# Designing a minibinder against a CarD family transcriptional regulator

Target, a CarD family transcriptional regulator or one domain of it: MYTVGDKVVYPMHGAGVIEKIEEKKILGETRKYYILKLPCGDMKVMIPVENSNDVGVREIISEEELKGVLSALKDDSSQMPSNWNRRYRENMEKLKTGDVMEVAEVVRNLVRMDRQKKLSTGEKKMLTNAKQILLSEIILVRDIGQNEANDIIDRAI

Starting binder: SSSEEIDEAIEELRRLIENGSPAELIEQILALLVALERNGPPFFVVVISDNPEIMKERARDVVEEVREAQ

Structure prediction before any mutation:
């Protein structure tokens, strides 16, 4: 159970701050939702309170854990399938875990491929999303702006 | 029955797209998701915005996603 002000991560959408908890009457039933404010953009995520553990919501990582993530960004790229359909699916499965190390691996590998101009259009969209997920967590862990967080990622890769 | 509930929720969402407030769109999207939940696995997440144009786009995306899943 989370409270207002908690910094949490939702898989595929990233880190945010629980802005409020709302009750809504939907089709005659009262339901509670966390309203998660994302640090970048004009977007919020509504998450059912009842099922939040089932969907993989977790607290943001510690600063010590973040240092480990940034170290992983420096590692050599892991092996990916040459077939873009398999590569896309494997990377998508990693993003769905919500595991920050898996997300970092996807970002690292795809950034390096993008530097070599080897990404498909679908992979460029995936990279944009994956990078935003990682950015959002860094922003909230270090309490910094989007530009500084982006520089941290780019310098580490 | 359950198909009628989903169809009614879709049609109401379509009616609201052009003239509904962000709040109205959000509530009708939630109604659609609850109707879908009654007929299958729960649908847990809604991306929302206070920006009316973004919410219209989200509502259109939800309609398309539901129709593709049908």
């Amino acid at each position: 159970m989370y409270t207002v002000g908690d910094k949490v991560v939702y898989p595929m959408h990233g880190a945010g701050v629980i802005e409020k908890i709302e009750e809504k009457k939907i089709l005659g039933e009262t339901r509670k939702y966390y309203i998660l404010k994302l640090p970048c953009g004009d977007m919020k995520v509504m998450i059912p309170v009842e099922n939040s553990n089932d969907v993989g919501v977790r607290e943001i990582i510690s600063e010590e854990e973040l240092k480990g993530v940034l170290s992983a960004l420096k590692d050599d790229s892991s092996q990916m399938p040459s077939n873009w359909n398999r590569r896309y699916r494997e990377n998508m499965e990693k993003l769905k875990t919500g595991d920050v190390m898996e997300v970092a691996e996807v970002v690292r590998n795809l950034v390096r491929m993008d530097r070599q101009k080897k990404l498909s259009t679908g992979e460029k969209k995936m990279l944009t999303n994956a990078k935003q997920i990682l950015l959002s967590e860094i922003i909230l862990v270090r309490d910094i702006g989007q530009n500084e967080a982006n520089d941290i990622i780019d310098r580490a890769i | 029955s359950s198909s009628e509930e989903i169809d009614e929720a879709i049609e109401e969402l379509r009616r609201l797209i052009e003239n509904g407030s962000p709040a109205e769109l959000i509530e009708q999207i939630l109604a659609l998701l609850v109707a879908l939940e009654r007929n299958g696995p729960p649908f847990f997440v809604v991306v929302i915005s206070d920006n009316p144009e973004i919410m219209k786009e989200r509502a259109r995306d939800v309609v398309e996603e539901v129709r593709e899943a049908q």

All structures and binding outcomes described here were computed, not measured.

## The second helix and the strand

Step 1 introduced Leu30Phe/Asp50Asn into the starting binder. Leu30, in its second helix, lay against target Lys24, Ile26, Tyr33 and Met46, while loop residue Asp50 grazed target Lys44. With these substitutions, the binder was predicted to grip the target worse. It had no reliable pose, so any crowding by the phenyl ring remained conjecture.

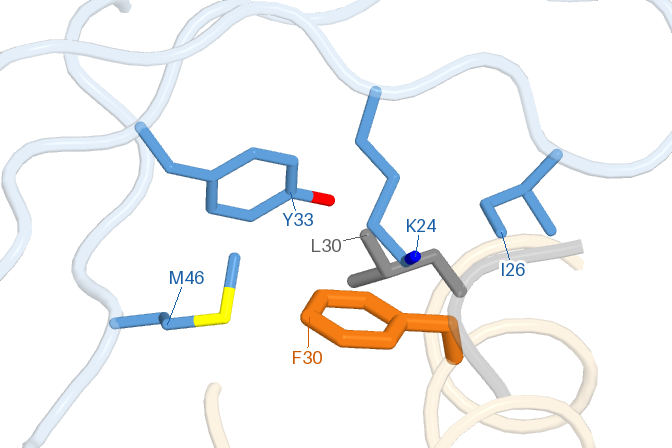
Leu30Phe near target Lys24, Ile26, Tyr33 and Met46, with the old side chain gray, the new one orange and target residues blue. Throughout, dashed lines are the polar contacts of just the one model drawn; only those that persist from model to model count as bonds in the text.

Step 2 tried Arg38Thr/Ile48Gln. Arg38 touched target Leu27, hydrogen-bonded to its backbone and formed a salt bridge with Glu29. Ile48, in the binder's strand, paired with the backbone of target Lys44 and leaned on that residue and Met46. If these substitutions were made, predicted binding would be compromised. No dependable pose emerged; glutamine may have been too polar for that surface.

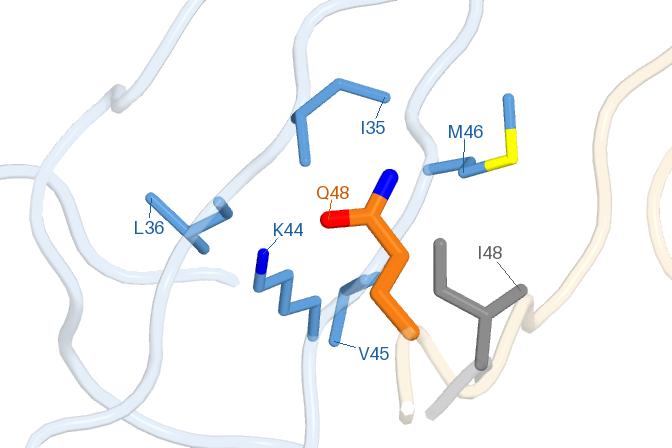
Ile48Gln laid onto the earlier design's pose, near target Lys44, Val45 and Met46.

Step 3 made Val34Gln/Ser49Pro. Val34 nestled against target Ile26, Leu27 and Arg31, and Ser49 hydrogen-bonded to the backbone of target Asp42. Edited this way, the binder was expected to bind less strongly, and its placement became uncertain. Glutamine plausibly suited the greasy patch poorly, and proline cannot donate a hydrogen bond. The starting design remained the running best.

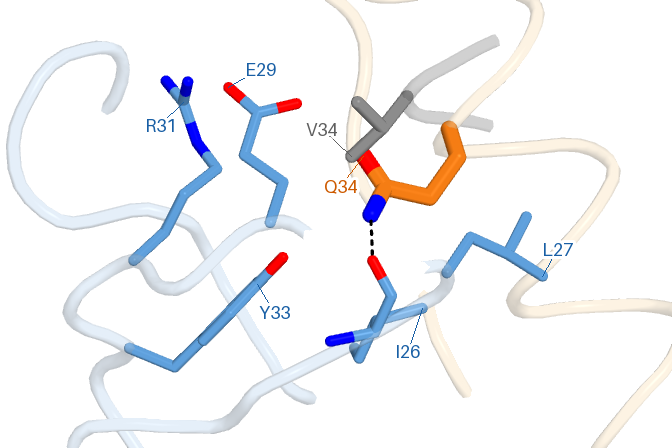
Val34Gln near target Ile26, Leu27 and Arg31.

Step 4 introduced Leu33Gln/Arg58Glu, in the second and third helices, where neither original residue touched the target consistently. The computed verdict was a large improvement, making this the running best. Gln33 only brushed target Tyr33, Glu58 found no steady partner, and binder Glu27 lost its salt bridge to target Lys24. These contacts did not explain the gain.

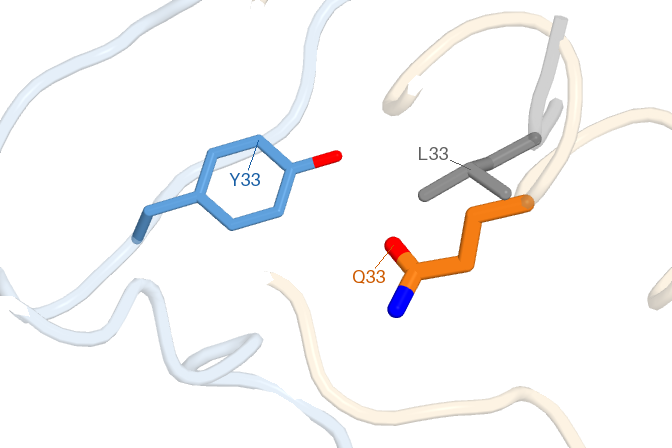
Leu33Gln beside target Tyr33.

Step 5 tried Glu27Val/Leu30Phe/Ile54Gln. Glu27 now just skimmed target Ile26, Leu30 held its original patch, and Ile54, in the third helix, rested on target Met43. The modelled grip was far worse, with no trustworthy pose. Leu30Phe had again accompanied a setback, although putting a polar group against Met43 could equally have contributed.

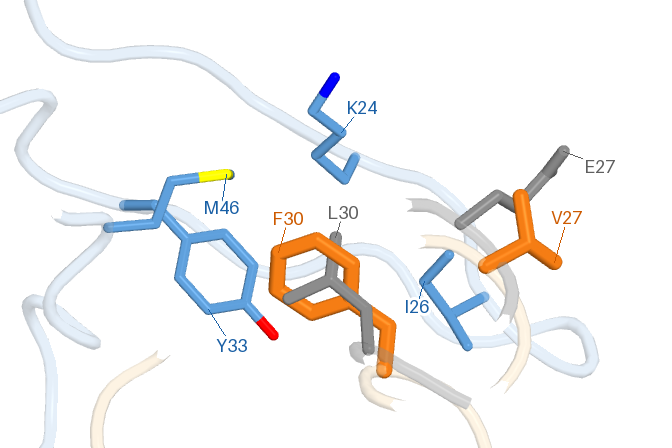
Leu30Phe and Glu27Val near target Lys24, Ile26, Tyr33 and Met46.

## The loop before the strand and its surroundings

Step 6 made Glu27Lys/Phe43Tyr. Glu27 had only its faint contact with target Ile26, and loop residue Phe43 had no lasting one. Binding was predicted to be compromised. Lys27 still skimmed Ile26 and Tyr43 gained nothing, so contacts offered no explanation, though a positive charge near target Lys24 may have been unwelcome.

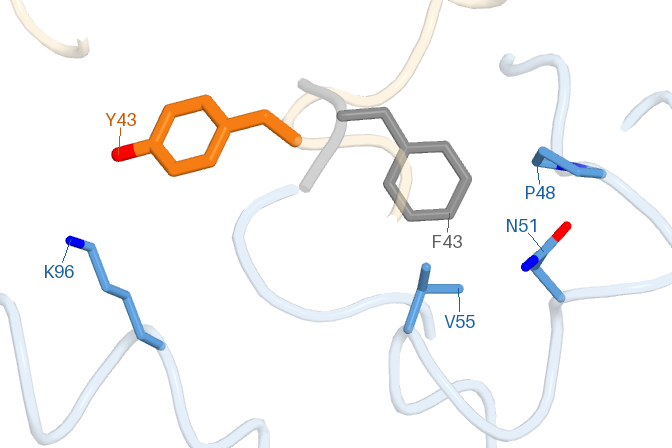
Phe43Tyr near target Pro48, Asn51, Val55 and Lys96.

Step 7 introduced Glu37Met/Val45Ala. Glu37 formed a salt bridge with target Arg31, and the binder's Val45, just before the strand, sat against target Tyr10. The edited binder was expected to bind much more strongly and became the running best.

Met37 lay along target Arg31 and Pro48, while Ala45 touched target Tyr10 and Ile47 and made a backbone hydrogen bond to Tyr10. Binder Gln33 gained a hydrogen bond to target Tyr33, and binder Pro41 and Pro42 met target Asp54 and Asn51, respectively. Some packing by binder Leu30, Val34 and Val46 disappeared. The smaller alanine may have let the loop settle closer, but neither substitution was tested alone.

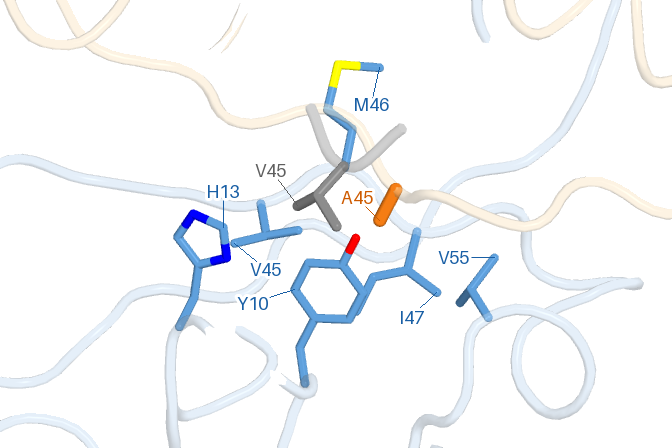
Val45Ala near target Tyr10, His13 and Ile47.

Step 8 tried Pro42Lys/Glu57Phe. Pro42 rested on target Asn51 and Val55, and Glu57, in the third helix, formed a salt bridge with target Lys125. The computed verdict was severe impairment. Lys42 had no steady contact and Phe57 scarcely reached Lys125. Although binder Phe43 picked up target Asn51 and Asp54, Pro41 left Asp54, suggesting that the loop had shifted without proline's rigidity.

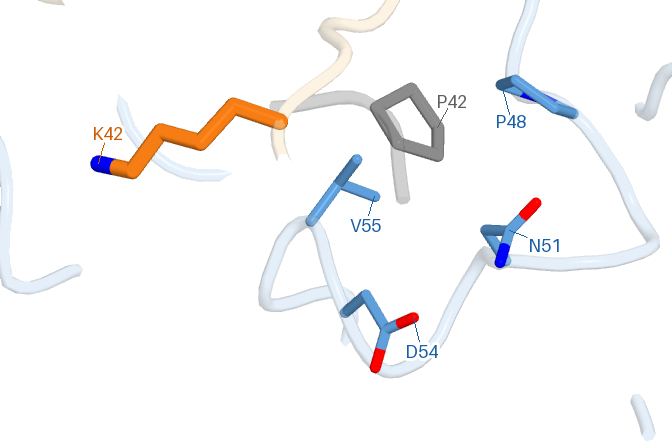
Pro42Lys near target Asn51, Asp54 and Val55.

Step 9 made Ala45Ser/Val46Tyr/Ile48Ala. Ala45 touched target Tyr10 and Ile47, while Val46 and Ile48 paired with the backbones of target Met46 and Lys44, with Ile48 also packing against both. The predicted grip was much worse, and no credible pose was found. Replacing both beta-branched residues may have destabilized the strand as well as removing packing.

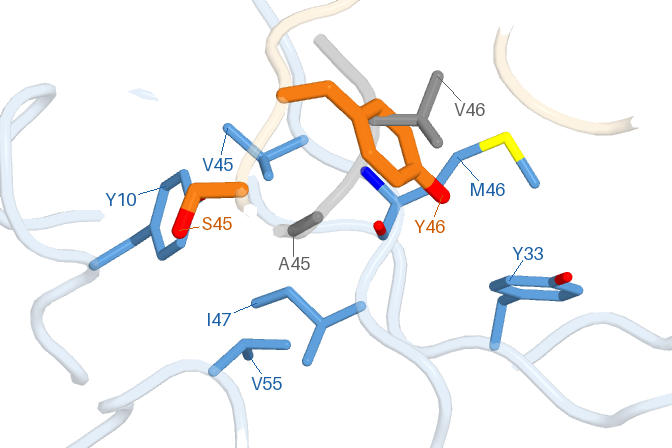
Ala45Ser and Val46Tyr laid onto the earlier design's pose, near target Tyr10, Tyr33, Met46 and Ile47.

Step 10 introduced Phe44Gln/Ala45Ser/Ile48Asp. Phe44 lightly touched target Tyr10 and Val55; Ala45 and Ile48 had the contacts just described. If these substitutions were made, modelled binding would be badly compromised. The pose was again unresolved. Three nonpolar side chains had turned polar, probably making this stretch costlier to bury.

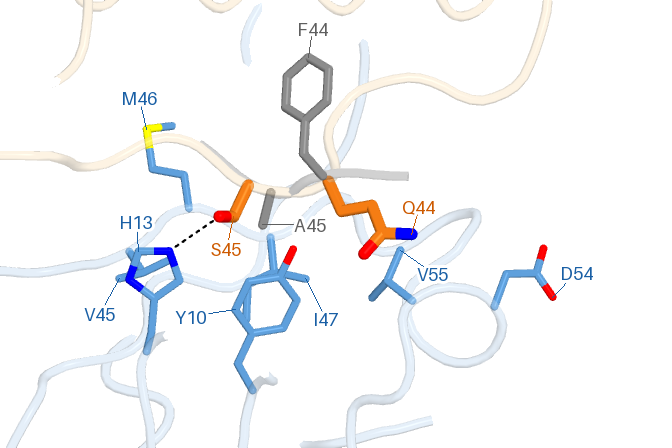
Ala45Ser and Phe44Gln near target Tyr10, Ile47 and Val55.

Step 11 tried Met37Ala/Ala45Glu. Met37 spanned target Arg31 and Pro48, and Ala45 sat against target Tyr10 and Ile47. The binder was expected to bind far less strongly. Ala37 hardly reached Arg31. Glu45 hydrogen-bonded to target Tyr10 and His13 and touched target Val45, but binder Pro41, Val47 and Glu57 each lost a contact. The larger side chain may have won its bonds by displacing the surrounding interface.

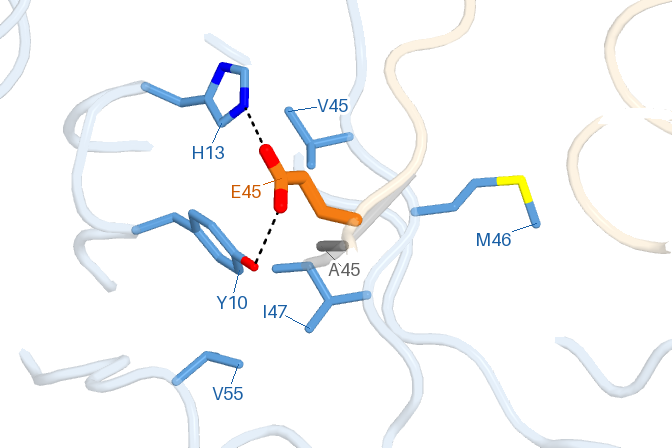
Ala45Glu near target Tyr10, His13, Val45 and Ile47.

## The edges of the interface and the central contacts

Step 12 made Arg38His/Phe43Gly/Glu57Asp. Arg38 engaged target Leu27 and Glu29, Phe43 grazed target Asp54 and Val55, and Glu57 paired with target Lys125. The predicted verdict was heavy impairment. His38 kept just a hydrogen bond to Glu29, Gly43 made only glancing contacts, and Asp57 lost Lys125. Aspartate was perhaps too short, and glycine may have loosened the loop, since Pro41 again left target Asp54.

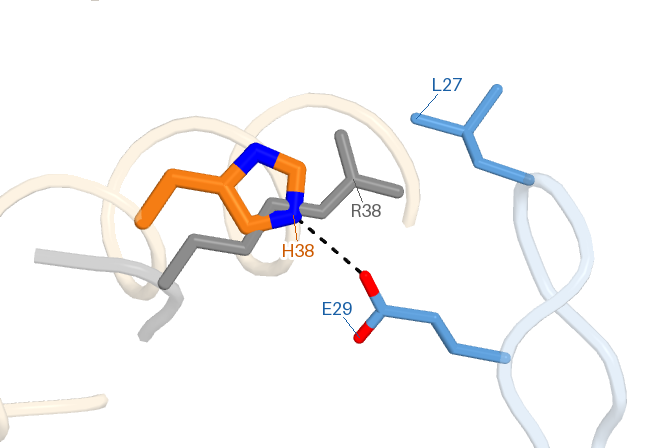
Arg38His beside target Leu27 and Glu29.

Step 13 introduced Pro42Asn/Ile48Val. Pro42 lay on target Asn51 and Val55, and Ile48 on target Lys44 and Met46. The computed grip was far worse. Val48 preserved both packing and backbone pairing, whereas Asn42 had no stable contact. Binder Pro41, Ala45 and Val47 lost target Asp54, Ile47 and His13, respectively. That made the missing proline the likelier cause, without clearing the valine.

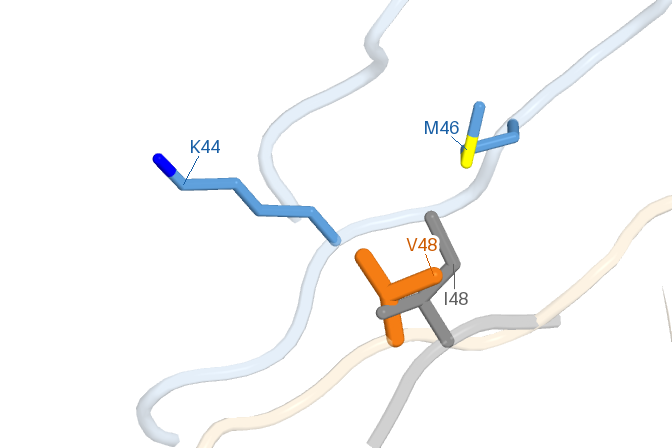
Ile48Val beside target Lys44 and Met46.

Step 14 tried Gln33Met/Phe44Gly. Gln33 hydrogen-bonded to target Tyr33, and Phe44 brushed target Tyr10 and Val55. Binding was predicted to be seriously compromised. Met33 traded the hydrogen bond for packing on target Pro48, and Gly44 made little contact. Binder Pro41, Glu58 and Glu68 lost target Asp54, His13 and Lys96, respectively, perhaps because a more flexible loop let the binder shift.

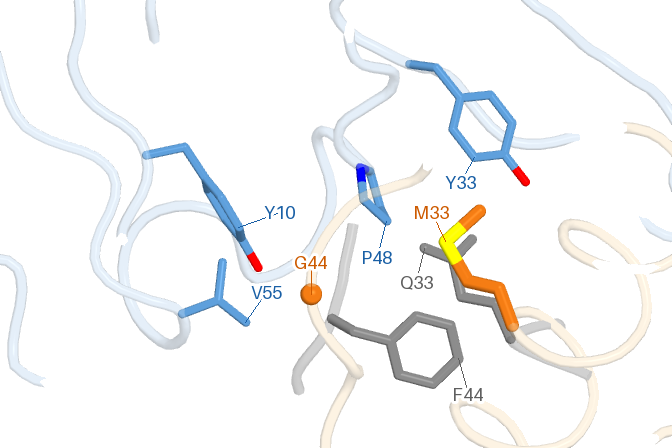
Gln33Met and Phe44Gly near target Tyr10, Tyr33, Pro48 and Val55.

Step 15 made Ile26Val/Arg38Lys/Asp50Ser. Ile26, in the binder's second helix, and Asp50 had no consistent target contacts, while Arg38 held target Leu27 and Glu29. The binder was expected to bind more strongly, and this became the running best. Ser50 hydrogen-bonded to target Asp42, Val26 still had no steady contact, Lys38 only grazed Glu29, and Met37 lost target Pro48. Replacing a negative charge near Asp42 with a hydroxyl plausibly outweighed those losses.

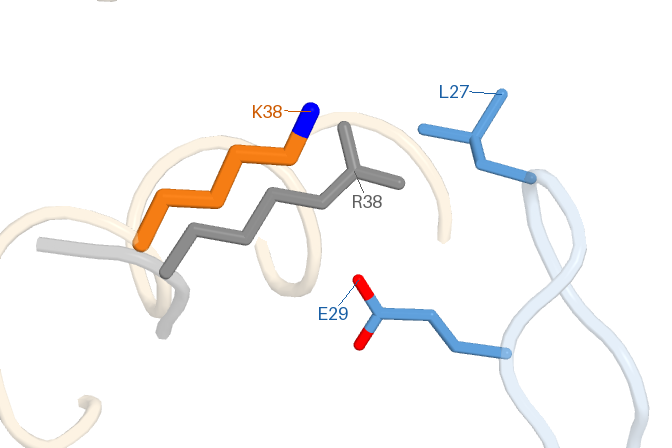
Arg38Lys beside target Leu27 and Glu29.

Step 16 introduced Ser3Lys/Ala45Gly. Ser3, in the first helix, had no steady target contact, while Ala45 touched target Tyr10 and Ile47. The modelled verdict was severe impairment. Lys3 found no partner. Gly45 retained the backbone hydrogen bond to Tyr10 but lost its packing, and both loop prolines came away from the target. The alanine's methyl group probably helped seat the whole loop.

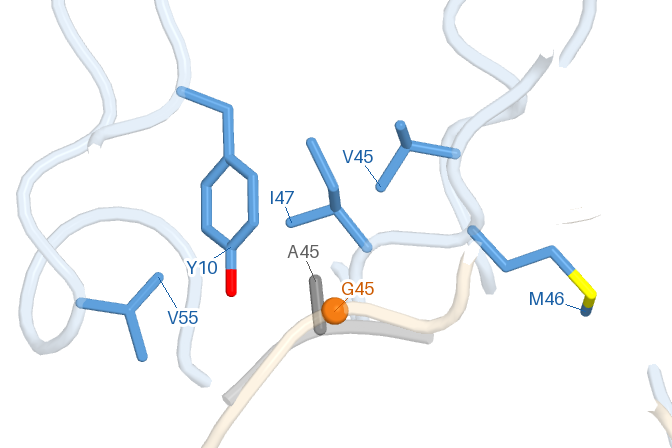
Ala45Gly near target Tyr10, Ile47 and Val55.

## The design as a whole

The best design came from step 15 and carried Ile26Val/Leu33Gln/Glu37Met/Arg38Lys/Val45Ala/Asp50Ser/Arg58Glu. It was predicted to bind far better than the start, with a confidently modelled interface.

Final binder: SSSEEIDEAIEELRRLIENGSPAELVEQILALQVALMKNGPPFFAVVISSNPEIMKEEARDVVEEVREAQ

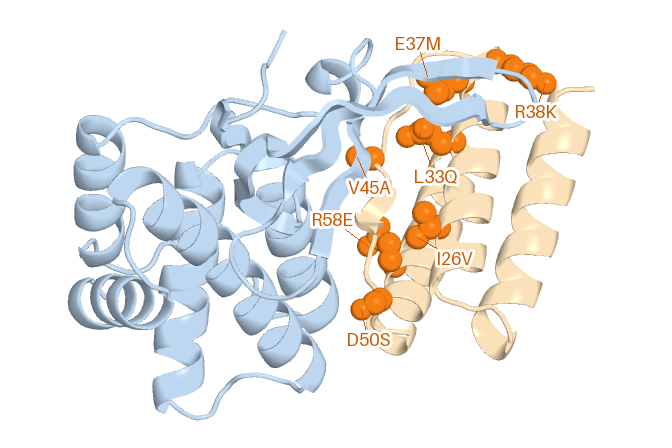
The final complex, with the target pale blue, the binder pale orange and side chains that differ from the start as orange spheres.

## What the predictions favor

Every step combined substitutions, so preferences at single positions remained inferences. The predictions favored a binder strand with Val46 and Ile48 paired to the backbones of target Met46 and Lys44, and with Val47 and Ile54 covering target Met43. In the second helix, they favored aliphatic residues: Leu30, Ala31 and Val34 over the patch around target Ile26 and Leu27, and Met37 along target Arg31.

The binder's loop fared best with Pro41 and Pro42 against target Asp54, Asn51 and Val55, and a small nonpolar Ala45 against target Tyr10 and Ile47. Around this core, the favored polar pairings, binder first, were Gln33 with Tyr33, Ser50 with Asp42, Glu27 with Lys24, Glu57 with Lys125 and Glu58 with His13. Arg38's contacts appeared dispensable.

The predictions argued against phenylalanine at binder position 30, polar residues at 34, 48 or 54, glycine at 43 to 45, serine or glutamate at 45, and replacing Pro42 or Glu57. New local contacts did not appear to compensate for unseating the loop.